Side-chain preferences of a nanobody against the cell division protein SepF

The nanobody covered a largely hydrophobic helical face of SepF from Eubacteriales, meeting it with CDR2, CDR3 and several framework residues. All structures were generated by modelling, and their effects on binding were predicted, not measured.

Target sequence: MEDNLDWEEPLTLEDVADLPRYQAESFSDAPELIQWVRKEEPFVLSVEDMPSEISRRIVDFLCGAVFLAGGRIRRLTMDHFLITPPED

Starting nanobody: ELQLVESGGGLVQAGGSLTVSCAASGRPISDYSVGWSRQAPGKERELVAGIFLGGSLLYADTVKGRFTISRDNAKNTLYLQMNSLKPEDTAMYYCAANRLDPNGIVSGYWGQGTQVTVSG

Computed backbone of the complex, before any changes:
Amino acid sequence: MEDNLDWEEPLTLEDVADLPRYQAESFSDAPELIQWVRKEEPFVLSVEDMPSEISRRIVDFLCGAVFLAGGRIRRLTMDHFLITPPED
Amino acid sequence: ELQLVESGGGLVQAGGSLTVSCAASGRPISDYSVGWSRQAPGKERELVAGIFLGGSLLYADTVKGRFTISRDNAKNTLYLQMNSLKPEDTAMYYCAANRLDPNGIVSGYWGQGTQVTVSG
Repeated sequence: MEDNLDWEEPLTLEDVADLPRYQAESFSDAPELIQWVRKEEPFVLSVEDMPSEISRRIVDFLCGAVFLAGGRIRRLTMDHFLITPPED
Repeated sequence: ELQLVESGGGLVQAGGSLTVSCAASGRPISDYSVGWSRQAPGKERELVAGIFLGGSLLYADTVKGRFTISRDNAKNTLYLQMNSLKPEDTAMYYCAANRLDPNGIVSGYWGQGTQVTVSG
């Protein structure tokens, strides 16, 4: 199946095992996550073991901040997201 | 399909104030994280301010205390009030909106930009 709606190959957590990982624990992590976004280096966010309502809030925050910075965010698993910086 | 149109840019003297607006259509902006970014010539686009789903606000350190982001859901419009403007604030200002759906797909939209030029 190569029709247009599946234009990216799936990425797994193993595929990006060499990238830095940030394990979030609460929404108070948001300021440091912004500093990681400002470094303009790819990284993986983990929200593993967080309550779903709290993890949704931090993921929505990071998704918005990454988008405003011109980067991309992509879900890898239920609890892991890949953040990539803007391409020049 | 959300569409975003900025307006209100212009030339202003240092120390002055200006409000830029972003009129949204097609979908309610209340369904999205929304915000402003800017890009000066020869520089990378930078986050200025955001209102995220869940109600959180973010301001770049360079604009804290001087800029205020707000939205009017009834008018489907996002605003950026800029006070105490400096020449370093000169840039094209872009409105943006995005959301992550339950399937992990990001929907994101940018406006065309409105130019703010601060002289003096």

Numbering ran sequentially along each chain and followed no antibody scheme. Target residues are marked "SepF" or "target"; all others belong to the binder. Initially, F52 lay across SepF F61, G64, A65 and L68, while A96, N98 and W110 gathered around target F67.

Step 1. When G35V was made in the starting binder, predicted binding fell sharply. The CDR1 glycine had only grazed SepF L68, and with valine the complex could not be modelled reliably. There was probably no room for a branched side chain so near the helix.

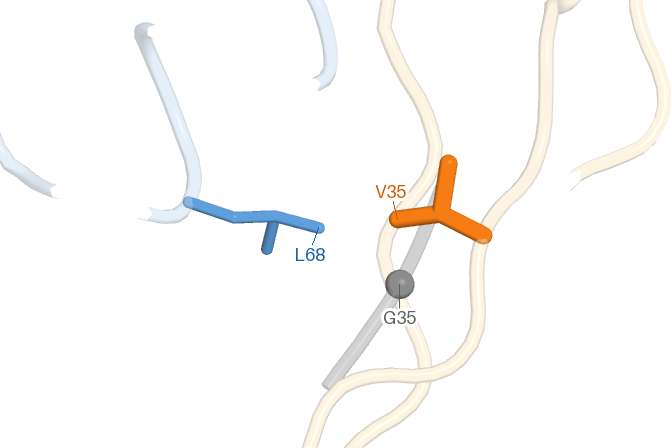
G35V beside SepF L68, with the old residue in gray, the new side chain in orange and the target in blue. Only one of the repeated predictions is pictured each time, with dashes for its possible hydrogen bonds; a bond that most other predictions lack is treated as absent in the text.

Step 2. It seemed that D31S/L53R/V106M left predicted affinity lower. Position 31 made no stable target contact in either form. M106 added SepF F67 and R72 to the valine's contact with target C63, where L100 also took over packing from N98. R53 still rested on SepF D60 but brought a positive charge near target R56, a possible penalty that was not tested separately.

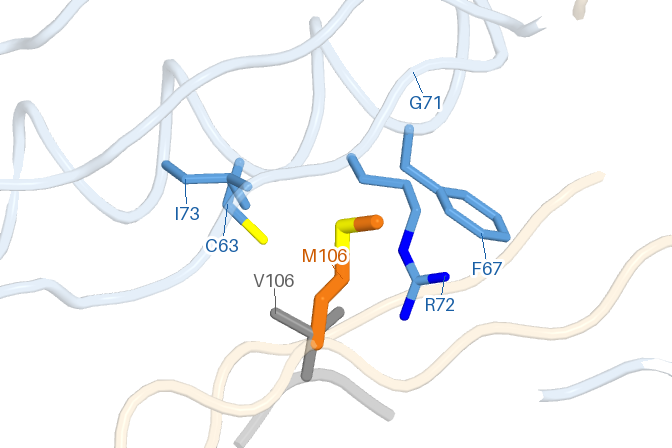
V106M with SepF C63, F67, R72 and I73.

Step 3. The S56W variant showed reduced binding in the model. The CDR2 serine had packed against SepF F27 and F61 and hydrogen-bonded to target R57. Tryptophan kept only the F27 contact, suggesting that a small polar side chain fitted better.

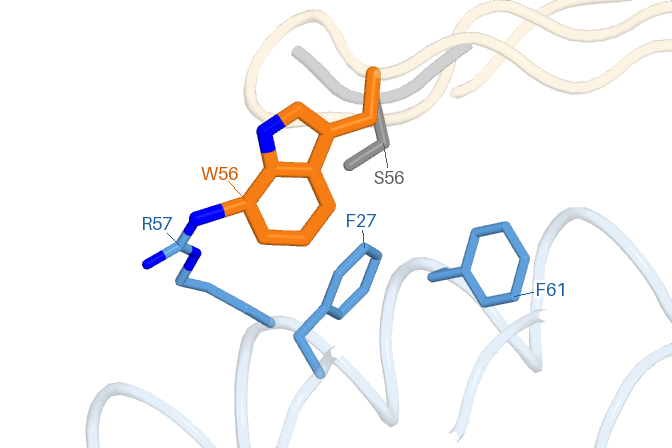
S56W with SepF F27, R57 and F61.

Step 4. The predicted effect of L100M on binding was an improvement, and this variant became the running best. The CDR3 leucine had merely brushed SepF V59, C63, R75 and F81, whereas methionine settled against target C63, I73 and F81. Its longer, flexible chain apparently reached further into the hydrophobic patch between helix and strands.

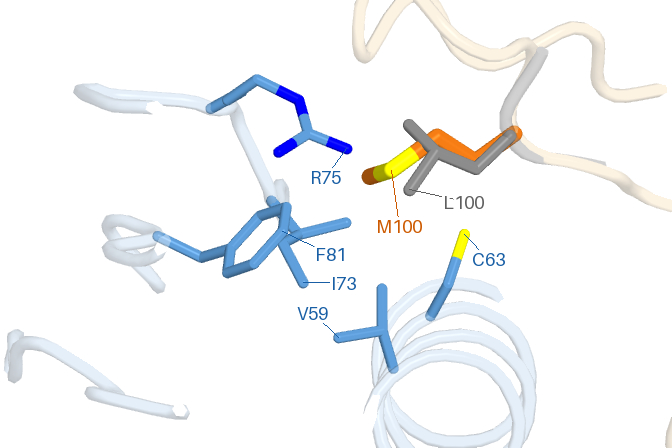
L100M with SepF V59, C63, I73, R75 and F81.

Step 5. All told, the S56D/A97D variant was predicted to bind far more weakly, and no dependable pose emerged. S56 had contacted SepF F27 and R57, and A97 had lain at the edge of target F67. Burying a charge at the base of CDR3 may have been costly, although either aspartate could have been responsible.

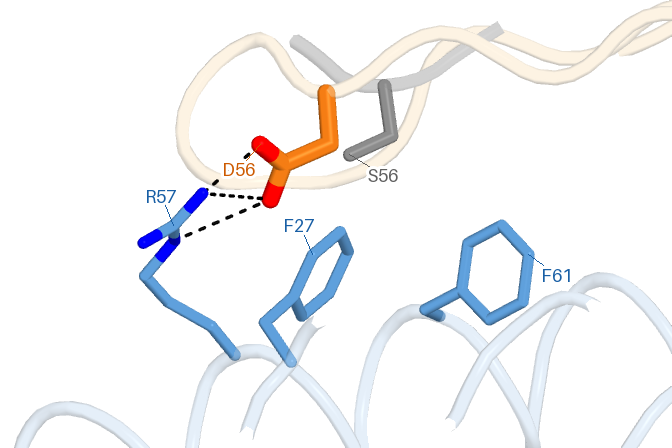
S56D with SepF F27, R57 and F61.

Step 6. Under V106F/G108M/Y109Q, computed binding was much worse. V106 had packed against SepF C63, with G108 and Y109 skimming target F67, but the variant could not be placed with confidence. Added bulk and the loss of a glycine may together have distorted CDR3.

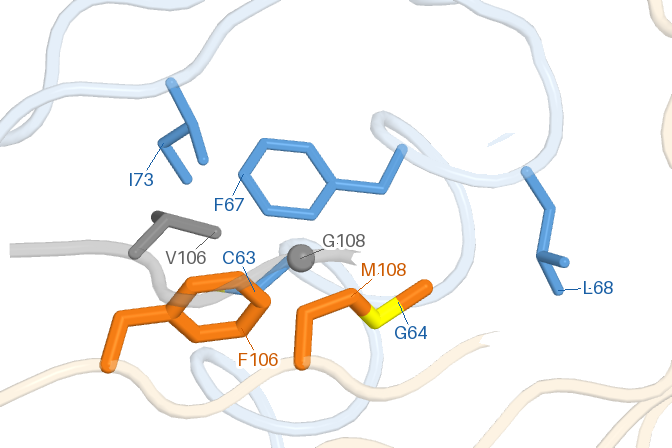
V106F/G108M with SepF C63, G64, F67, L68 and I73.

Step 7. When V34T/P102D/V106W was introduced, predicted binding rose, and all three mutations joined L100M in the running best. W106 spread from SepF C63 onto F67, R72 and I73, while T34 lightly touched target L68. The backbones of D102 and N103 formed hydrogen bonds to SepF R75, although S56 lost its bond to target R57. Broader packing and a better anchored loop were both plausible contributors.

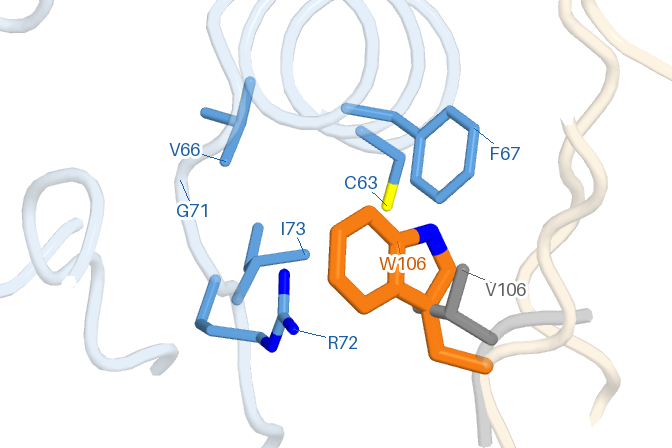
V106W with SepF C63, F67, R72 and I73.

Step 8. It appeared that L53Y/Y109V left modelled affinity far lower. Y53 made only slight contact with SepF D60, where leucine had packed, and position 109 stayed at the margin of target F67. Elsewhere, M100 lost SepF I73, and D102 and N103 lost their bonds to target R75, suggesting an indirect shift of CDR3.

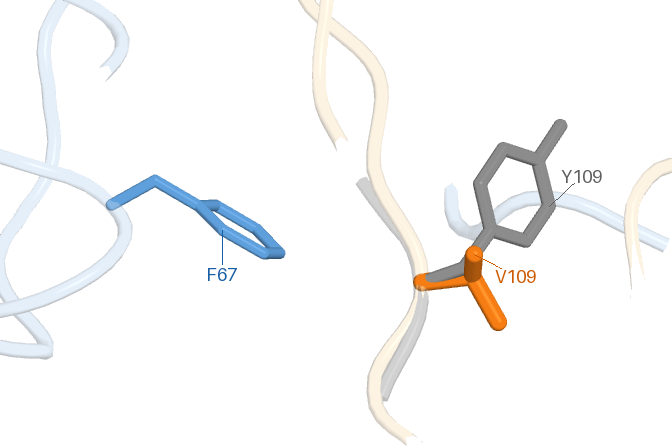
Y109V beside SepF F67.

Step 9. The N98V variant showed reduced predicted binding. Valine kept the asparagine's packing against SepF F67 and added target C63, but the backbone bond from N103 to SepF R75 disappeared. Because W106 already occupied the same patch, crowding within CDR3 may have outweighed the added contact.

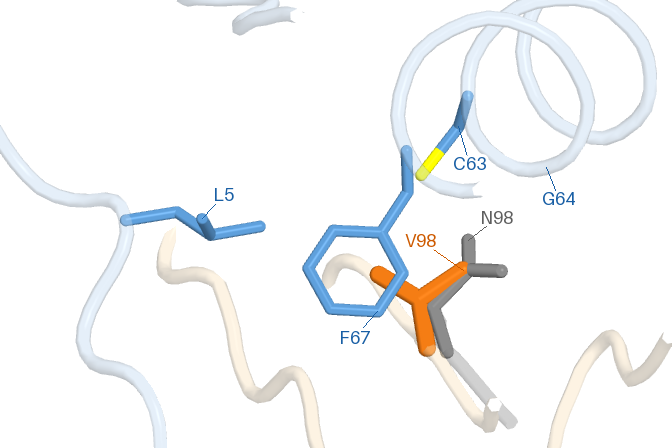
N98V with SepF L5, C63, G64 and F67.

Step 10. Judged against the running best, the computed effect of G104Q on binding was a large reduction. Glutamine packed against and hydrogen-bonded to SepF R75, which glycine had scarcely reached. However, D102 and N103 lost their backbone bonds to that arginine, and M100 lost target I73. The loop probably relied on glycine for the conformation that supported those contacts.

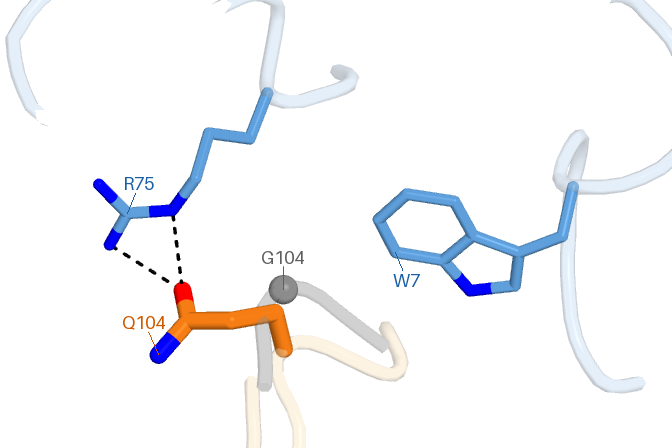
G104Q with SepF W7 and R75.

Step 11. Overall, the L53K/A96Y/A97L variant was expected to bind far more weakly, and it yielded no credible complex. L53 had rested on SepF D60, and A96 on target F67, with A97 close by. Large side chains in place of the alanines may have overfilled the base of CDR3, though the lysine's contribution was unknown.

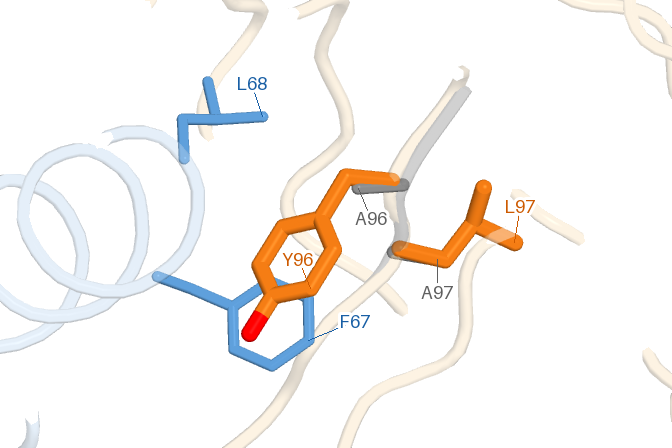
A96Y/A97L with SepF F67 and L68, the variant laid onto the earlier design's pose.

Step 12. Under T34Y, predicted binding was worse. Both threonine and tyrosine made only glancing contact with SepF L68, but F52 lost its packing against target A65. The larger residue may have acted within the nanobody, displacing CDR2.

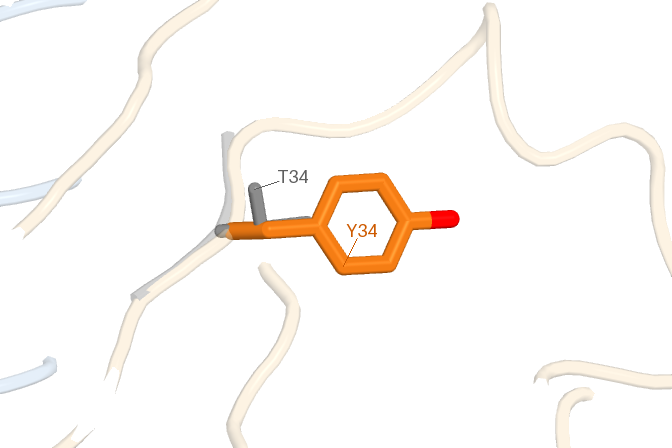
T34Y, with no target residue near enough to be drawn.

Step 13. When S33A/L53R/W106Q was made, modelled binding dropped steeply. Position 33 remained marginal to SepF D60 and G64. R53 formed a salt bridge with target D60, and Q106 and N98 hydrogen-bonded to the target backbone at I73 and C63, respectively. These polar gains apparently failed to offset the lost tryptophan packing against SepF F67, R72 and I73 and the lost bond from N103 to target R75.

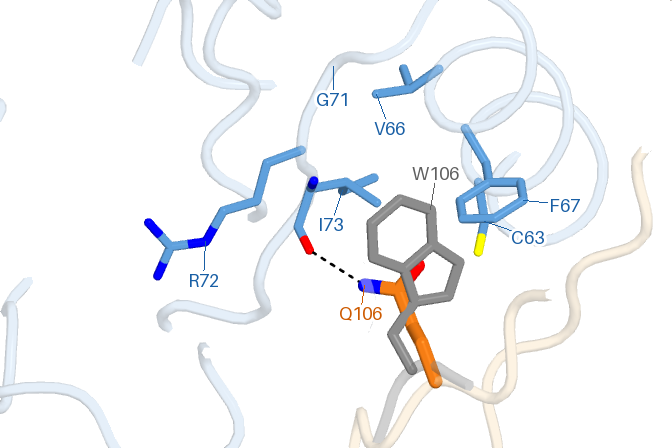
W106Q with SepF C63, F67, R72 and I73.

Step 14. It seemed that N98V/W106V left predicted affinity higher, and the pair entered the running best. V98 packed against SepF C63 as well as F67, while V106 gave up the tryptophan's broad contacts and only brushed target I73. M100 also lost SepF C63, and N103 its bond to target R75, so the contacts alone did not explain the gain. Since N98V had been unfavorable beside W106, the smaller residue at 106 may have made room for it.

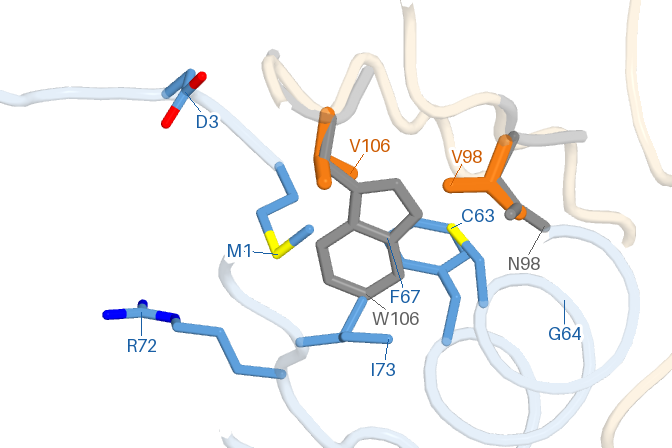
N98V/W106V with SepF C63, G64, F67, R72 and I73.

Step 15. The S33K/L53I variant showed greatly reduced binding in the model and adopted a different pose. S33 and L53 had both lain by SepF D60, whereas K33 packed against target W7 and the I53 backbone bonded to target D3. These contacts near the N-terminus were apparently a poor substitute for the earlier arrangement on the helix.

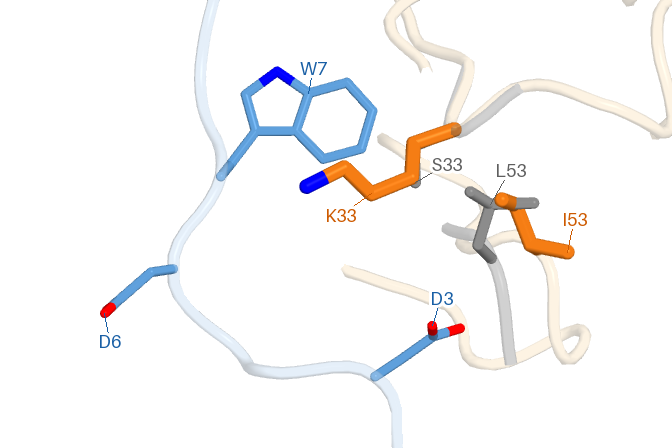
S33K/L53I with SepF D3, D6 and W7, the old binder laid onto the new pose.

Step 16. The predicted effect of G35W/F52Y/G108T on binding was a large reduction, with no trustworthy pose. F52 had lain across the SepF helix, while G35 and G108 had grazed target L68 and F67, respectively. Bulk at position 35 was a likely cause, given step 1, but the other mutations could have contributed.

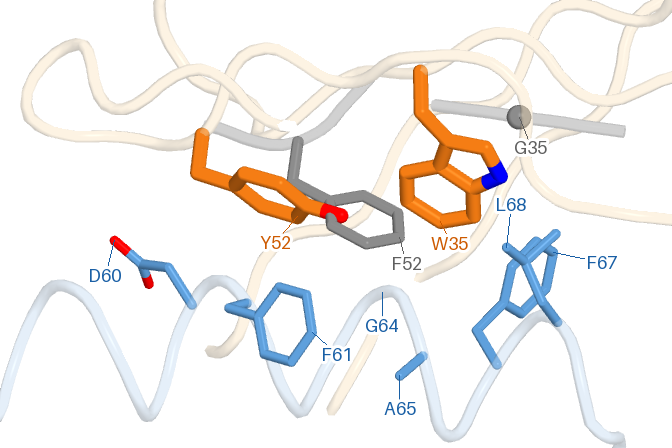
G35W/F52Y with SepF F61, G64, A65, F67 and L68.

The best design overall came from step 14. It carried V34T/N98V/L100M/P102D, had a confidently modelled interface and was predicted to bind far better than the start.

Final nanobody: ELQLVESGGGLVQAGGSLTVSCAASGRPISDYSTGWSRQAPGKERELVAGIFLGGSLLYADTVKGRFTISRDNAKNTLYLQMNSLKPEDTAMYYCAAVRMDDNGIVSGYWGQGTQVTVSG

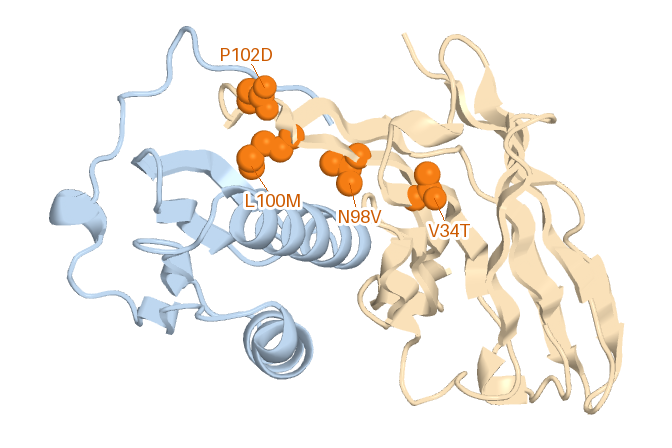
The final complex, with SepF in pale blue, the nanobody in pale orange and side chains that differ from the start as orange spheres.

The predictions favored a close hydrophobic fit around the SepF helix from F61 to L68. Aromatic F52 and W110, aliphatic L47, L58 and V98, and small A96 carried this interface, supported by a hydrogen bond from S37 to the backbone of target L68. Flexible methionine at 100, finally lying against SepF V59, I73 and F81, was the only mutation to improve predicted binding on its own. Acidic D102 supplied a salt bridge to target R56 and a backbone bond to target R75, although its effect was never isolated.

The predictions also favored glycine at 35 and 104, small polar serine at 56, and a modest side chain at 34. Valine at 98 was preferred with valine at 106, but not with tryptophan. Combinations that replaced L53, added bulk or charge at 96 and 97, or altered G108 or Y109 all fared poorly, though no single mutation could be blamed. New polar contacts were disfavored when they came at the expense of CDR3 packing and its backbone anchoring to SepF R75.